The starting design is a nanobody set against a bacterial TNase-like domain-containing protein. It sits on a face made mostly of strands, using all three CDRs and part of its framework.

Target: MQTGVVEAVLDGETFRLNTGETVRLAEVDVPEVGSPAYAQAFEKLKQLVEGKAILYDQRTIDGYGQIVADVWVNSLYINNEMHRFISLL

Starting design: EVQLQESGGGLVQAGGSLRLSCAASGSISSYLNSGWYRQAPGKQREVVAVIWSGGNTAYVDSVKGRFTISRDNAKNTVYLQMNSLKPEDTAVYYCNVRLNPGRGGGEWGKGTLVTVSS

Backbone model:
Amino acid sequence: MQTGVVEAVLDGETFRLNTGETVRLAEVDVPEVGSPAYAQAFEKLKQLVEGKAILYDQRTIDGYGQIVADVWVNSLYINNEMHRFISLL
Amino acid sequence: EVQLQESGGGLVQAGGSLRLSCAASGSISSYLNSGWYRQAPGKQREVVAVIWSGGNTAYVDSVKGRFTISRDNAKNTVYLQMNSLKPEDTAVYYCNVRLNPGRGGGEWGKGTLVTVSS
Repeated sequence: MQTGVVEAVLDGETFRLNTGETVRLAEVDVPEVGSPAYAQAFEKLKQLVEGKAILYDQRTIDGYGQIVADVWVNSLYINNEMHRFISLL
Repeated sequence: EVQLQESGGGLVQAGGSLRLSCAASGSISSYLNSGWYRQAPGKQREVVAVIWSGGNTAYVDSVKGRFTISRDNAKNTVYLQMNSLKPEDTAVYYCNVRLNPGRGGGEWGKGTLVTVSS
């Protein structure tokens, strides 16, 4: 379990830490780029994590050099929040 | 659009060392990450080492303590120092740099072959 501060959200499943690492939420599939749902997922993830301290547990590093992880903000499990949000779009 | 050129591959005996270089055609200092990946015959391409914009690094477990990724931003070059080489390190090694997350957000080199003989 590691800590970090989210510097910028990059899309509805990916963000960058202020130390430079990129993190991708495990088991979250974002909508197609260019769809309204893509923009909604992006804005939701920003609301949940941008500028905040997080806890994360790395599962692996993917083929794009991103840390694939489970992520929490103040005990809220972000992966599930995003999965649930995207399923209702 | 950045182009990548790998060099430094070759045939080496087990226990030996090689240094791979990946020269970029332009600045890579603002990219999200740079990395080395490898593909052995009949296997999927796998991550070997990554260096992020802040300088932190990560390695696949099988190479920890033996391989070192580094970056020279003035030369737009990423390196992989490979020590204590094993036959199972035999693969084509690819350089990748990433501007954006996801499938379309990066550039790949053409690869350099590393063969480690027993």

Numbering runs sequentially along each chain, not by an antibody scheme. The binder's Asn33, Tyr37, Val50, Trp52, Arg98 and Arg103 gather around the target's Gly63–Gly65 turn. Binder Leu32 and Pro101 meet target Leu10, while Val47 rests on target Ile61 and Asn56 on target Glu21.

All structures and outcomes here come from comparing computed models, not from measurement. Each candidate is made from, and compared with, the baseline: the best design so far.

## Candidate 1

Binder Asn33 hydrogen-bonds to the backbone of target Tyr64 and Gly65, and Pro101 rests on target Leu10 and Thr14. What does N33T/P101S do?

Prediction: Binding is greatly reduced. Thr33 only grazes target Gly65, and Ser101 shifts to target Arg16 and Thr22. Its hydrogen bond to Arg16 apparently cannot make up for the lost contacts.

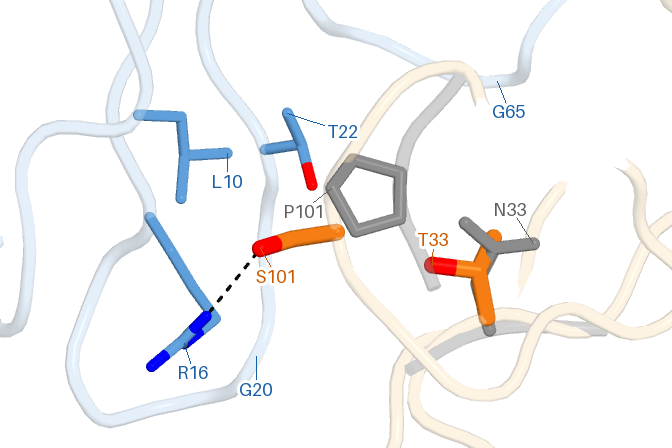
N33T/P101S near target Leu10, Arg16, Thr22 and Gly65, with old side chains gray, new ones orange and target residues blue. Dashes in these pictures mark polar contacts in a single prediction; the text counts only contacts that most of the models share.

## Candidate 2

Binder Arg98 and Arg103 both lie against target Tyr64. How does R98G/R103F fare?

Prediction: The modelled interface deteriorates sharply, and no reliable pose emerges. Removing both long, charged side chains may leave Tyr64 unsupported.

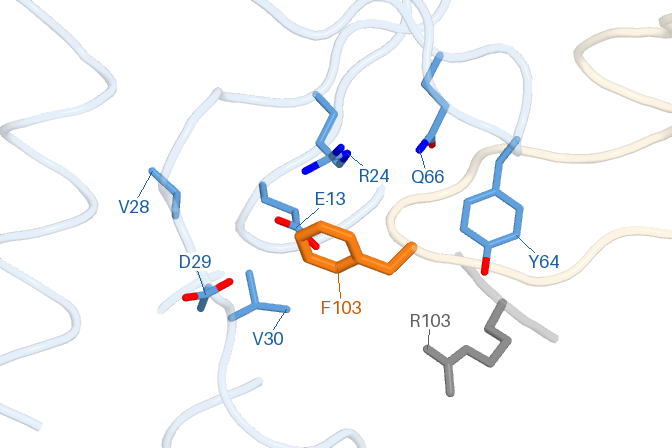
R103F near target Arg24, Tyr64 and Gln66, overlaid on the baseline pose.

## Candidate 3

Binder Tyr31 has no consistent contact, and Gly102 brushes target Tyr64 and Gln66. What follows from Y31F/G102L?

Prediction: The pair is expected to weaken binding. Leu102 reaches target Leu10 and Thr14, while Phe31 stays unengaged. These contacts do not explain the decline.

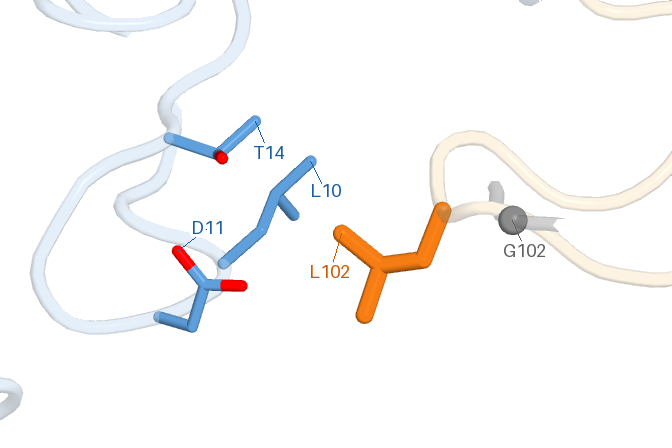
G102L with target Leu10, Asp11 and Thr14.

## Candidate 4

R98Y/P101M replaces binder residues touching target Tyr64 (Arg98) and Leu10 and Thr14 (Pro101). How does the interface respond?

Prediction: Modelled binding falls steeply, with no dependable pose. Both replacements can offer nonpolar surface, so arginine's charge or proline's rigidity may be what is missing.

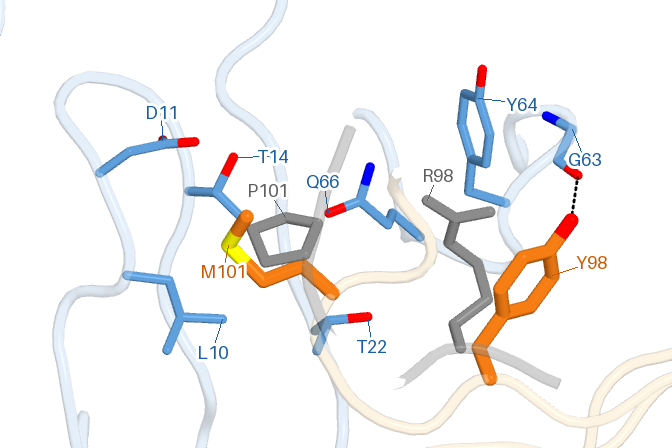
R98Y/P101M near target Leu10, Thr14 and Tyr64.

## Candidate 5

R98I/G102W alters binder Arg98, which leans on target Tyr64, and Gly102, which skims it. What happens?

Prediction: Predicted binding is reduced. Trp102 finds target Leu10, but Ile98 hardly reaches Tyr64, probably because it is shorter than arginine.

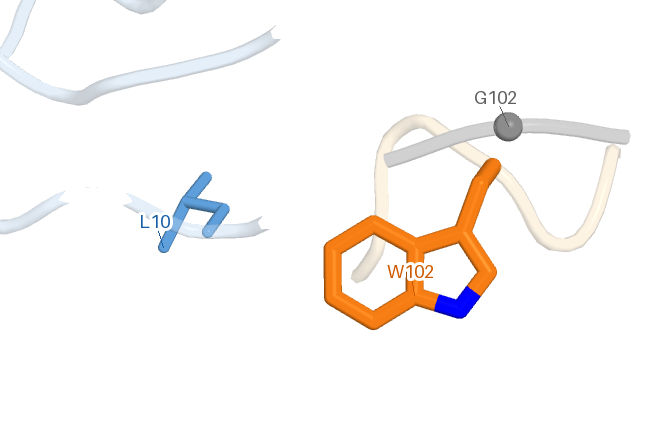
G102W beside target Leu10.

## Candidate 6

Binder Asn33 bonds to the target's Tyr64–Gly65 backbone. Trp52 also bonds to Gly65 and covers target Gly20, Glu21, Ile61 and Ile67. What comes of N33Y/W52Y?

Prediction: The modelled interface deteriorates. Tyr52 keeps everything but Ile61, whereas Tyr33 merely rests on Gly65. Losing the hydrogen bonds from position 33 is a plausible cause.

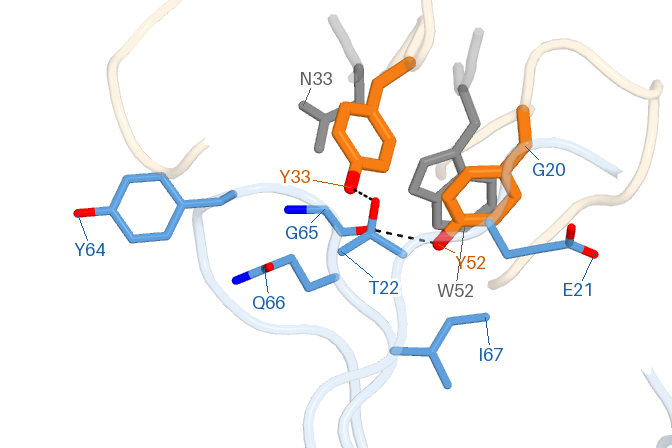
N33Y/W52Y with target Gly20, Glu21, Tyr64, Gly65 and Ile67.

## Candidate 7

Binder Ser53 grazes target Gly20, and Pro101 contacts target Leu10 and Thr14. Where does S53R/P101K lead?

Prediction: It is predicted to weaken binding greatly. Arg53 finds no stable partner, and Lys101 keeps only Leu10. A flexible, charged chain may suit this patch less than proline's ring.

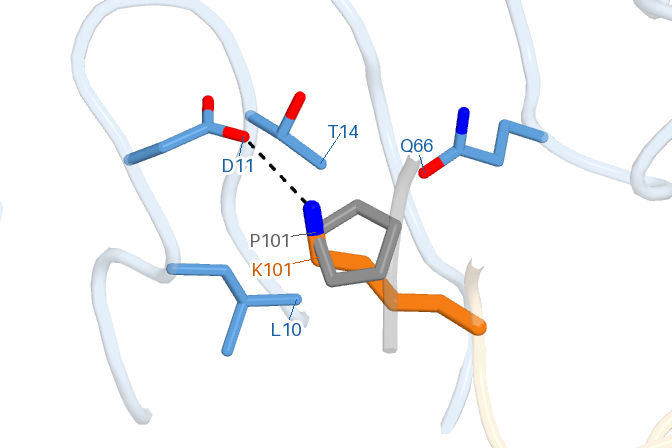
P101K near target Leu10, Asp11 and Thr14.

## Candidate 8

Binder Asn56 hydrogen-bonds to target Glu21, while Gly102 skims target Tyr64 and Gln66. What is the effect of N56G/G102L?

Prediction: Predicted binding is essentially unchanged, so the starting design remains the baseline. Gly56 gives up the Glu21 bond, Leu102 settles on target Leu10 and Thr14, and Pro101 moves to target Thr22. Gains and losses may cancel.

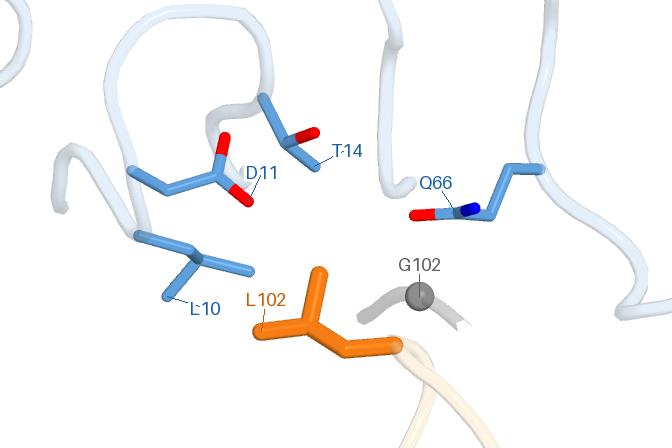
G102L with target Leu10, Thr14 and Gln66.

## Candidate 9

N33Q/N56G/G102L repeats that pair and also changes binder Asn33, which bonds to the target's Tyr64–Gly65 backbone. How does it compare?

Prediction: Predicted binding is improved, and all three mutations enter the baseline. Gln33 keeps both hydrogen bonds, Gly56 pairs backbone to backbone with target Thr19, and Leu102 covers target Leu10 and Thr14. Only N33Q distinguishes this from candidate 8, so it helps in this setting, perhaps because a longer amide reaches the turn more comfortably.

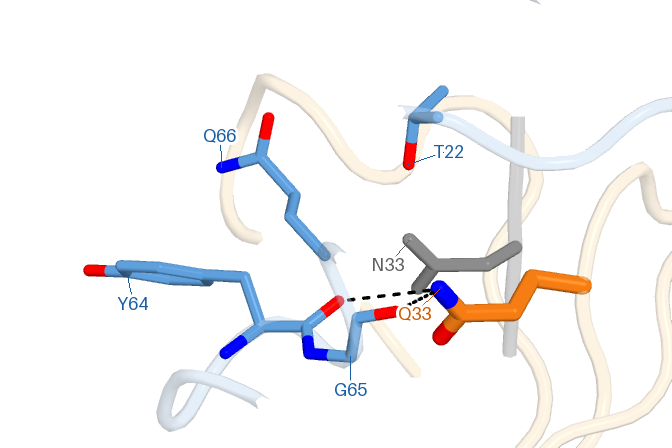
N33Q with target Tyr64, Gly65 and Gln66.

## Candidate 10

Binder Trp52 now covers target Gly20, Glu21 and Ile67, Gly54 brushes target Thr19, and Arg98 meets target Tyr64. What does W52L/G54N/R98M do?

Prediction: Computed binding drops sharply, leaving no trustworthy pose. The lost aromatic ring, glycine and arginine could each contribute.

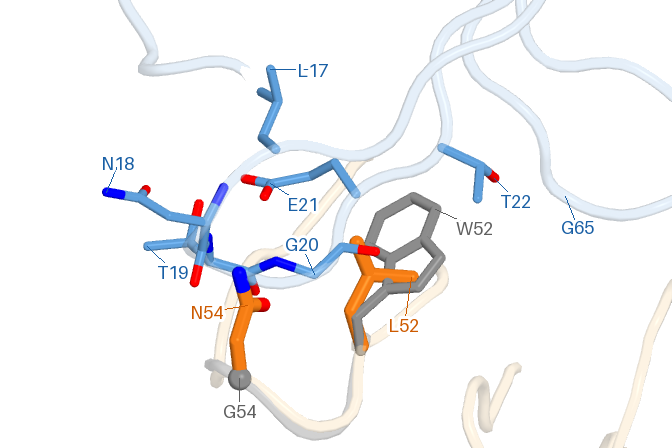
W52L/G54N near target Thr19, Gly20 and Glu21, overlaid on the baseline pose.

## Candidate 11

Binder Gly56 bonds to target Thr19, Thr57 grazes target Glu21, and Pro101 touches target Thr22. How does G56Y/T57K/P101L fare?

Prediction: The modelled interface deteriorates severely, and the binder's placement is uncertain. Tyrosine might crowd the backbone pairing, or leucine might loosen CDR3.

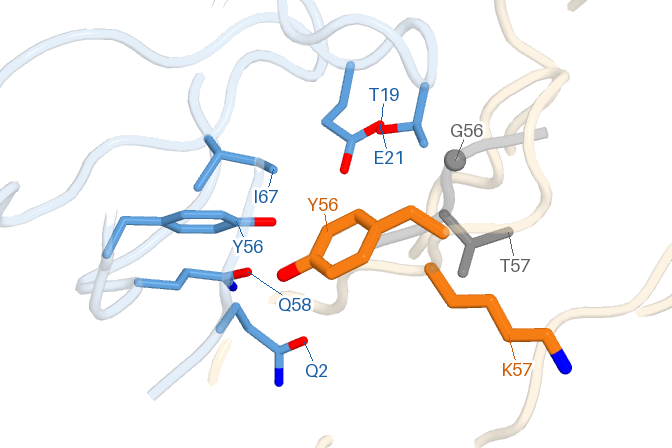
G56Y/T57K near target Thr19, Glu21 and Gln58.

## Candidate 12

Binder Trp52 lies over target Gly20, Glu21 and Ile67, and Ser53 has no regular partner. What follows from W52Y/S53N?

Prediction: The pair is predicted to strengthen binding and joins the baseline. Tyr52 keeps Gly20 and Glu21 and hydrogen-bonds to the backbone of target Gly65, as Gln33 releases it. Asn53 makes no steady contact. Tyrosine's ring and hydroxyl may suit this spot, though candidate 6 shows that W52Y guarantees no gain.

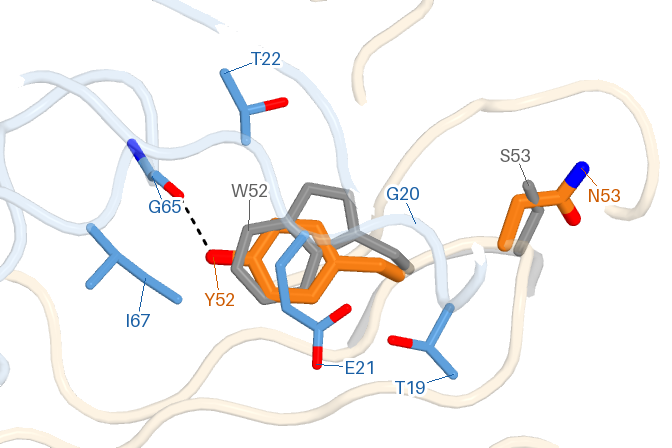
W52Y/S53N with target Gly20, Glu21 and Gly65.

## Candidate 13

In this baseline, neither Leu32 nor Gly105 of the binder consistently touches the target. What does L32Y/G105P change?

Prediction: The modelled interface improves, and both mutations are carried forward. Tyr32 lies against target Arg16 and hydrogen-bonds to target Thr22 and the Gly20 backbone, a likely source of the gain. Pro105 stays out of contact but may stiffen CDR3. Binder Pro101 adds a backbone bond to target Gln66, although Arg103 nears the like-charged target Arg24.

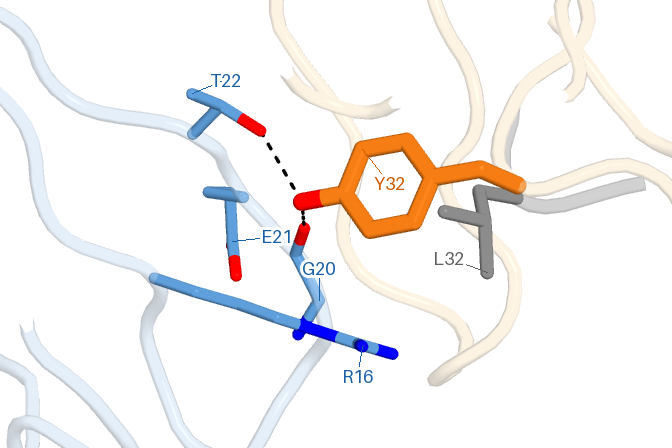
L32Y with target Arg16, Gly20 and Thr22.

## Candidate 14

Binder Tyr32 engages target Arg16, Gly20 and Thr22, Thr57 skims target Glu21, and Arg98 contacts target Tyr64. What comes of Y32N/T57H/R98E?

Prediction: Predicted binding is much reduced. His57 still only grazes Glu21, while Asn32 and Glu98 lose steady contact, perhaps for lack of reach. Pro101 also lets go of target Leu10 and Gln66.

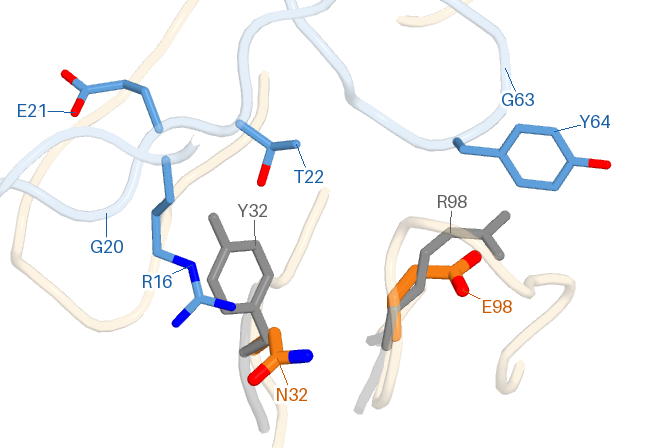
Y32N/R98E near target Arg16, Gly20, Thr22 and Tyr64.

## Candidate 15

Binder Tyr52 bonds to target Gly65, Gly54 brushes target Thr19 and Gly20, and the Tyr59 backbone bonds to target Gln58. What happens with Y52F/G54D/Y59F?

Prediction: Modelled binding weakens drastically, without a credible pose. Phe52 lacks the hydroxyl for the Gly65 bond, and Asp54 may crowd the target or repel its Glu21.

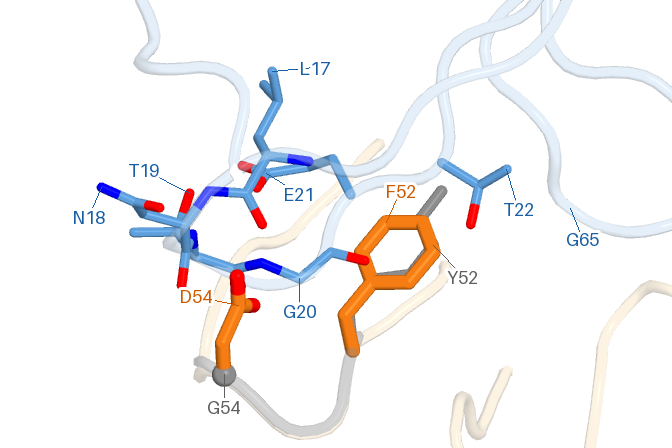
Y52F/G54D near target Thr19, Glu21 and Gly65, overlaid on the baseline pose.

## Candidate 16

Binder Gly56 pairs with the backbone of target Thr19, and Arg98 rests on target Tyr64. How does G56S/R98N compare?

Prediction: A large loss of binding is predicted. Ser56 bonds to target Thr19 and Glu21, and Arg103 forms a salt bridge with target Asp11. However, Asn98 leaves Tyr64, Tyr32 loses both hydrogen bonds, and Gly55 loses its bond to Thr19. These losses seem to outweigh the new polar contacts.

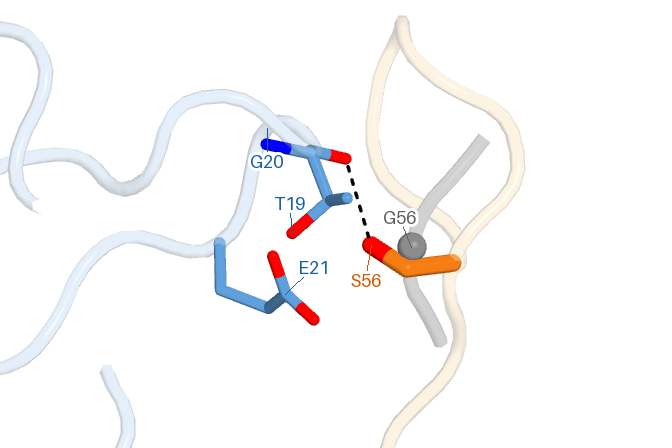
G56S with target Thr19, Gly20 and Glu21.

## Candidate 17

Binder Ala58 nestles against target Ile61 and Ile67, and Arg98 against target Tyr64. Where does A58F/R98V lead?

Prediction: The computed interface deteriorates greatly, and no convincing pose is found. Phenylalanine may be too large for its space, and valine too short to reach Tyr64.

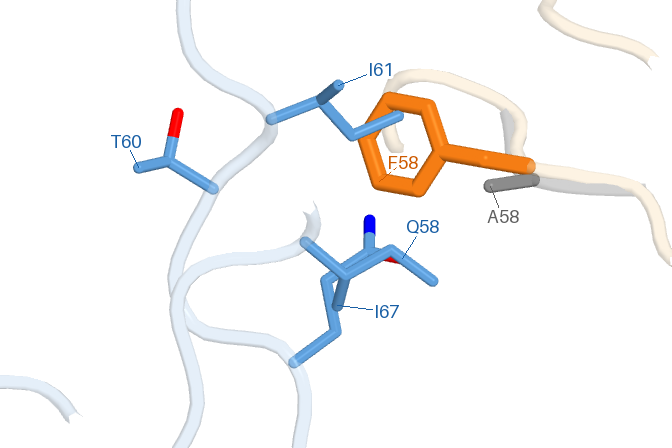
A58F near target Ile61 and Ile67, overlaid on the baseline pose.

## What the predictions favor

Candidate 13 is the best design overall, with a confidently modelled interface and far better predicted binding than the start. It carries L32Y/N33Q/W52Y/S53N/N56G/G102L/G105P.

Final design: EVQLQESGGGLVQAGGSLRLSCAASGSISSYYQSGWYRQAPGKQREVVAVIYNGGGTAYVDSVKGRFTISRDNAKNTVYLQMNSLKPEDTAVYYCNVRLNPLRGPGEWGKGTLVTVSS

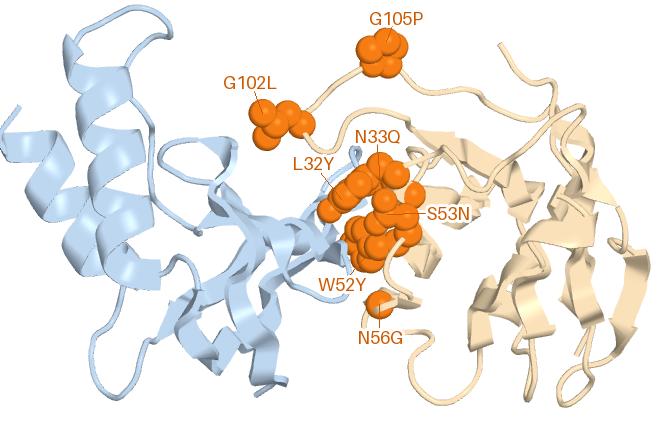
The whole final complex, with the target pale blue, the binder pale orange and side chains that differ from the start as orange spheres.

The predictions favor hydrogen bonds to the exposed backbone of the target's Gly63–Gly65 turn, supplied by binder Gln33, Tyr37 and Tyr52. They also favor a tyrosine at binder position 32 to span target Arg16, Gly20 and Thr22, and glycines at 55 and 56 for a close approach to target Thr19. Nonpolar patches take modest side chains: binder Pro101 and Leu102 on target Leu10, and Val47 and Ala58 on target Ile61. Target Tyr64 is met by the long side chains of Arg98 and Arg103.

The predictions argue against replacing binder Arg98 or Pro101, enlarging Gly54 or Ala58, or giving up hydrogen bonding at positions 33 and 52. Every candidate making such a change fares worse, though each carries other mutations too, so no single substitution is shown to be responsible.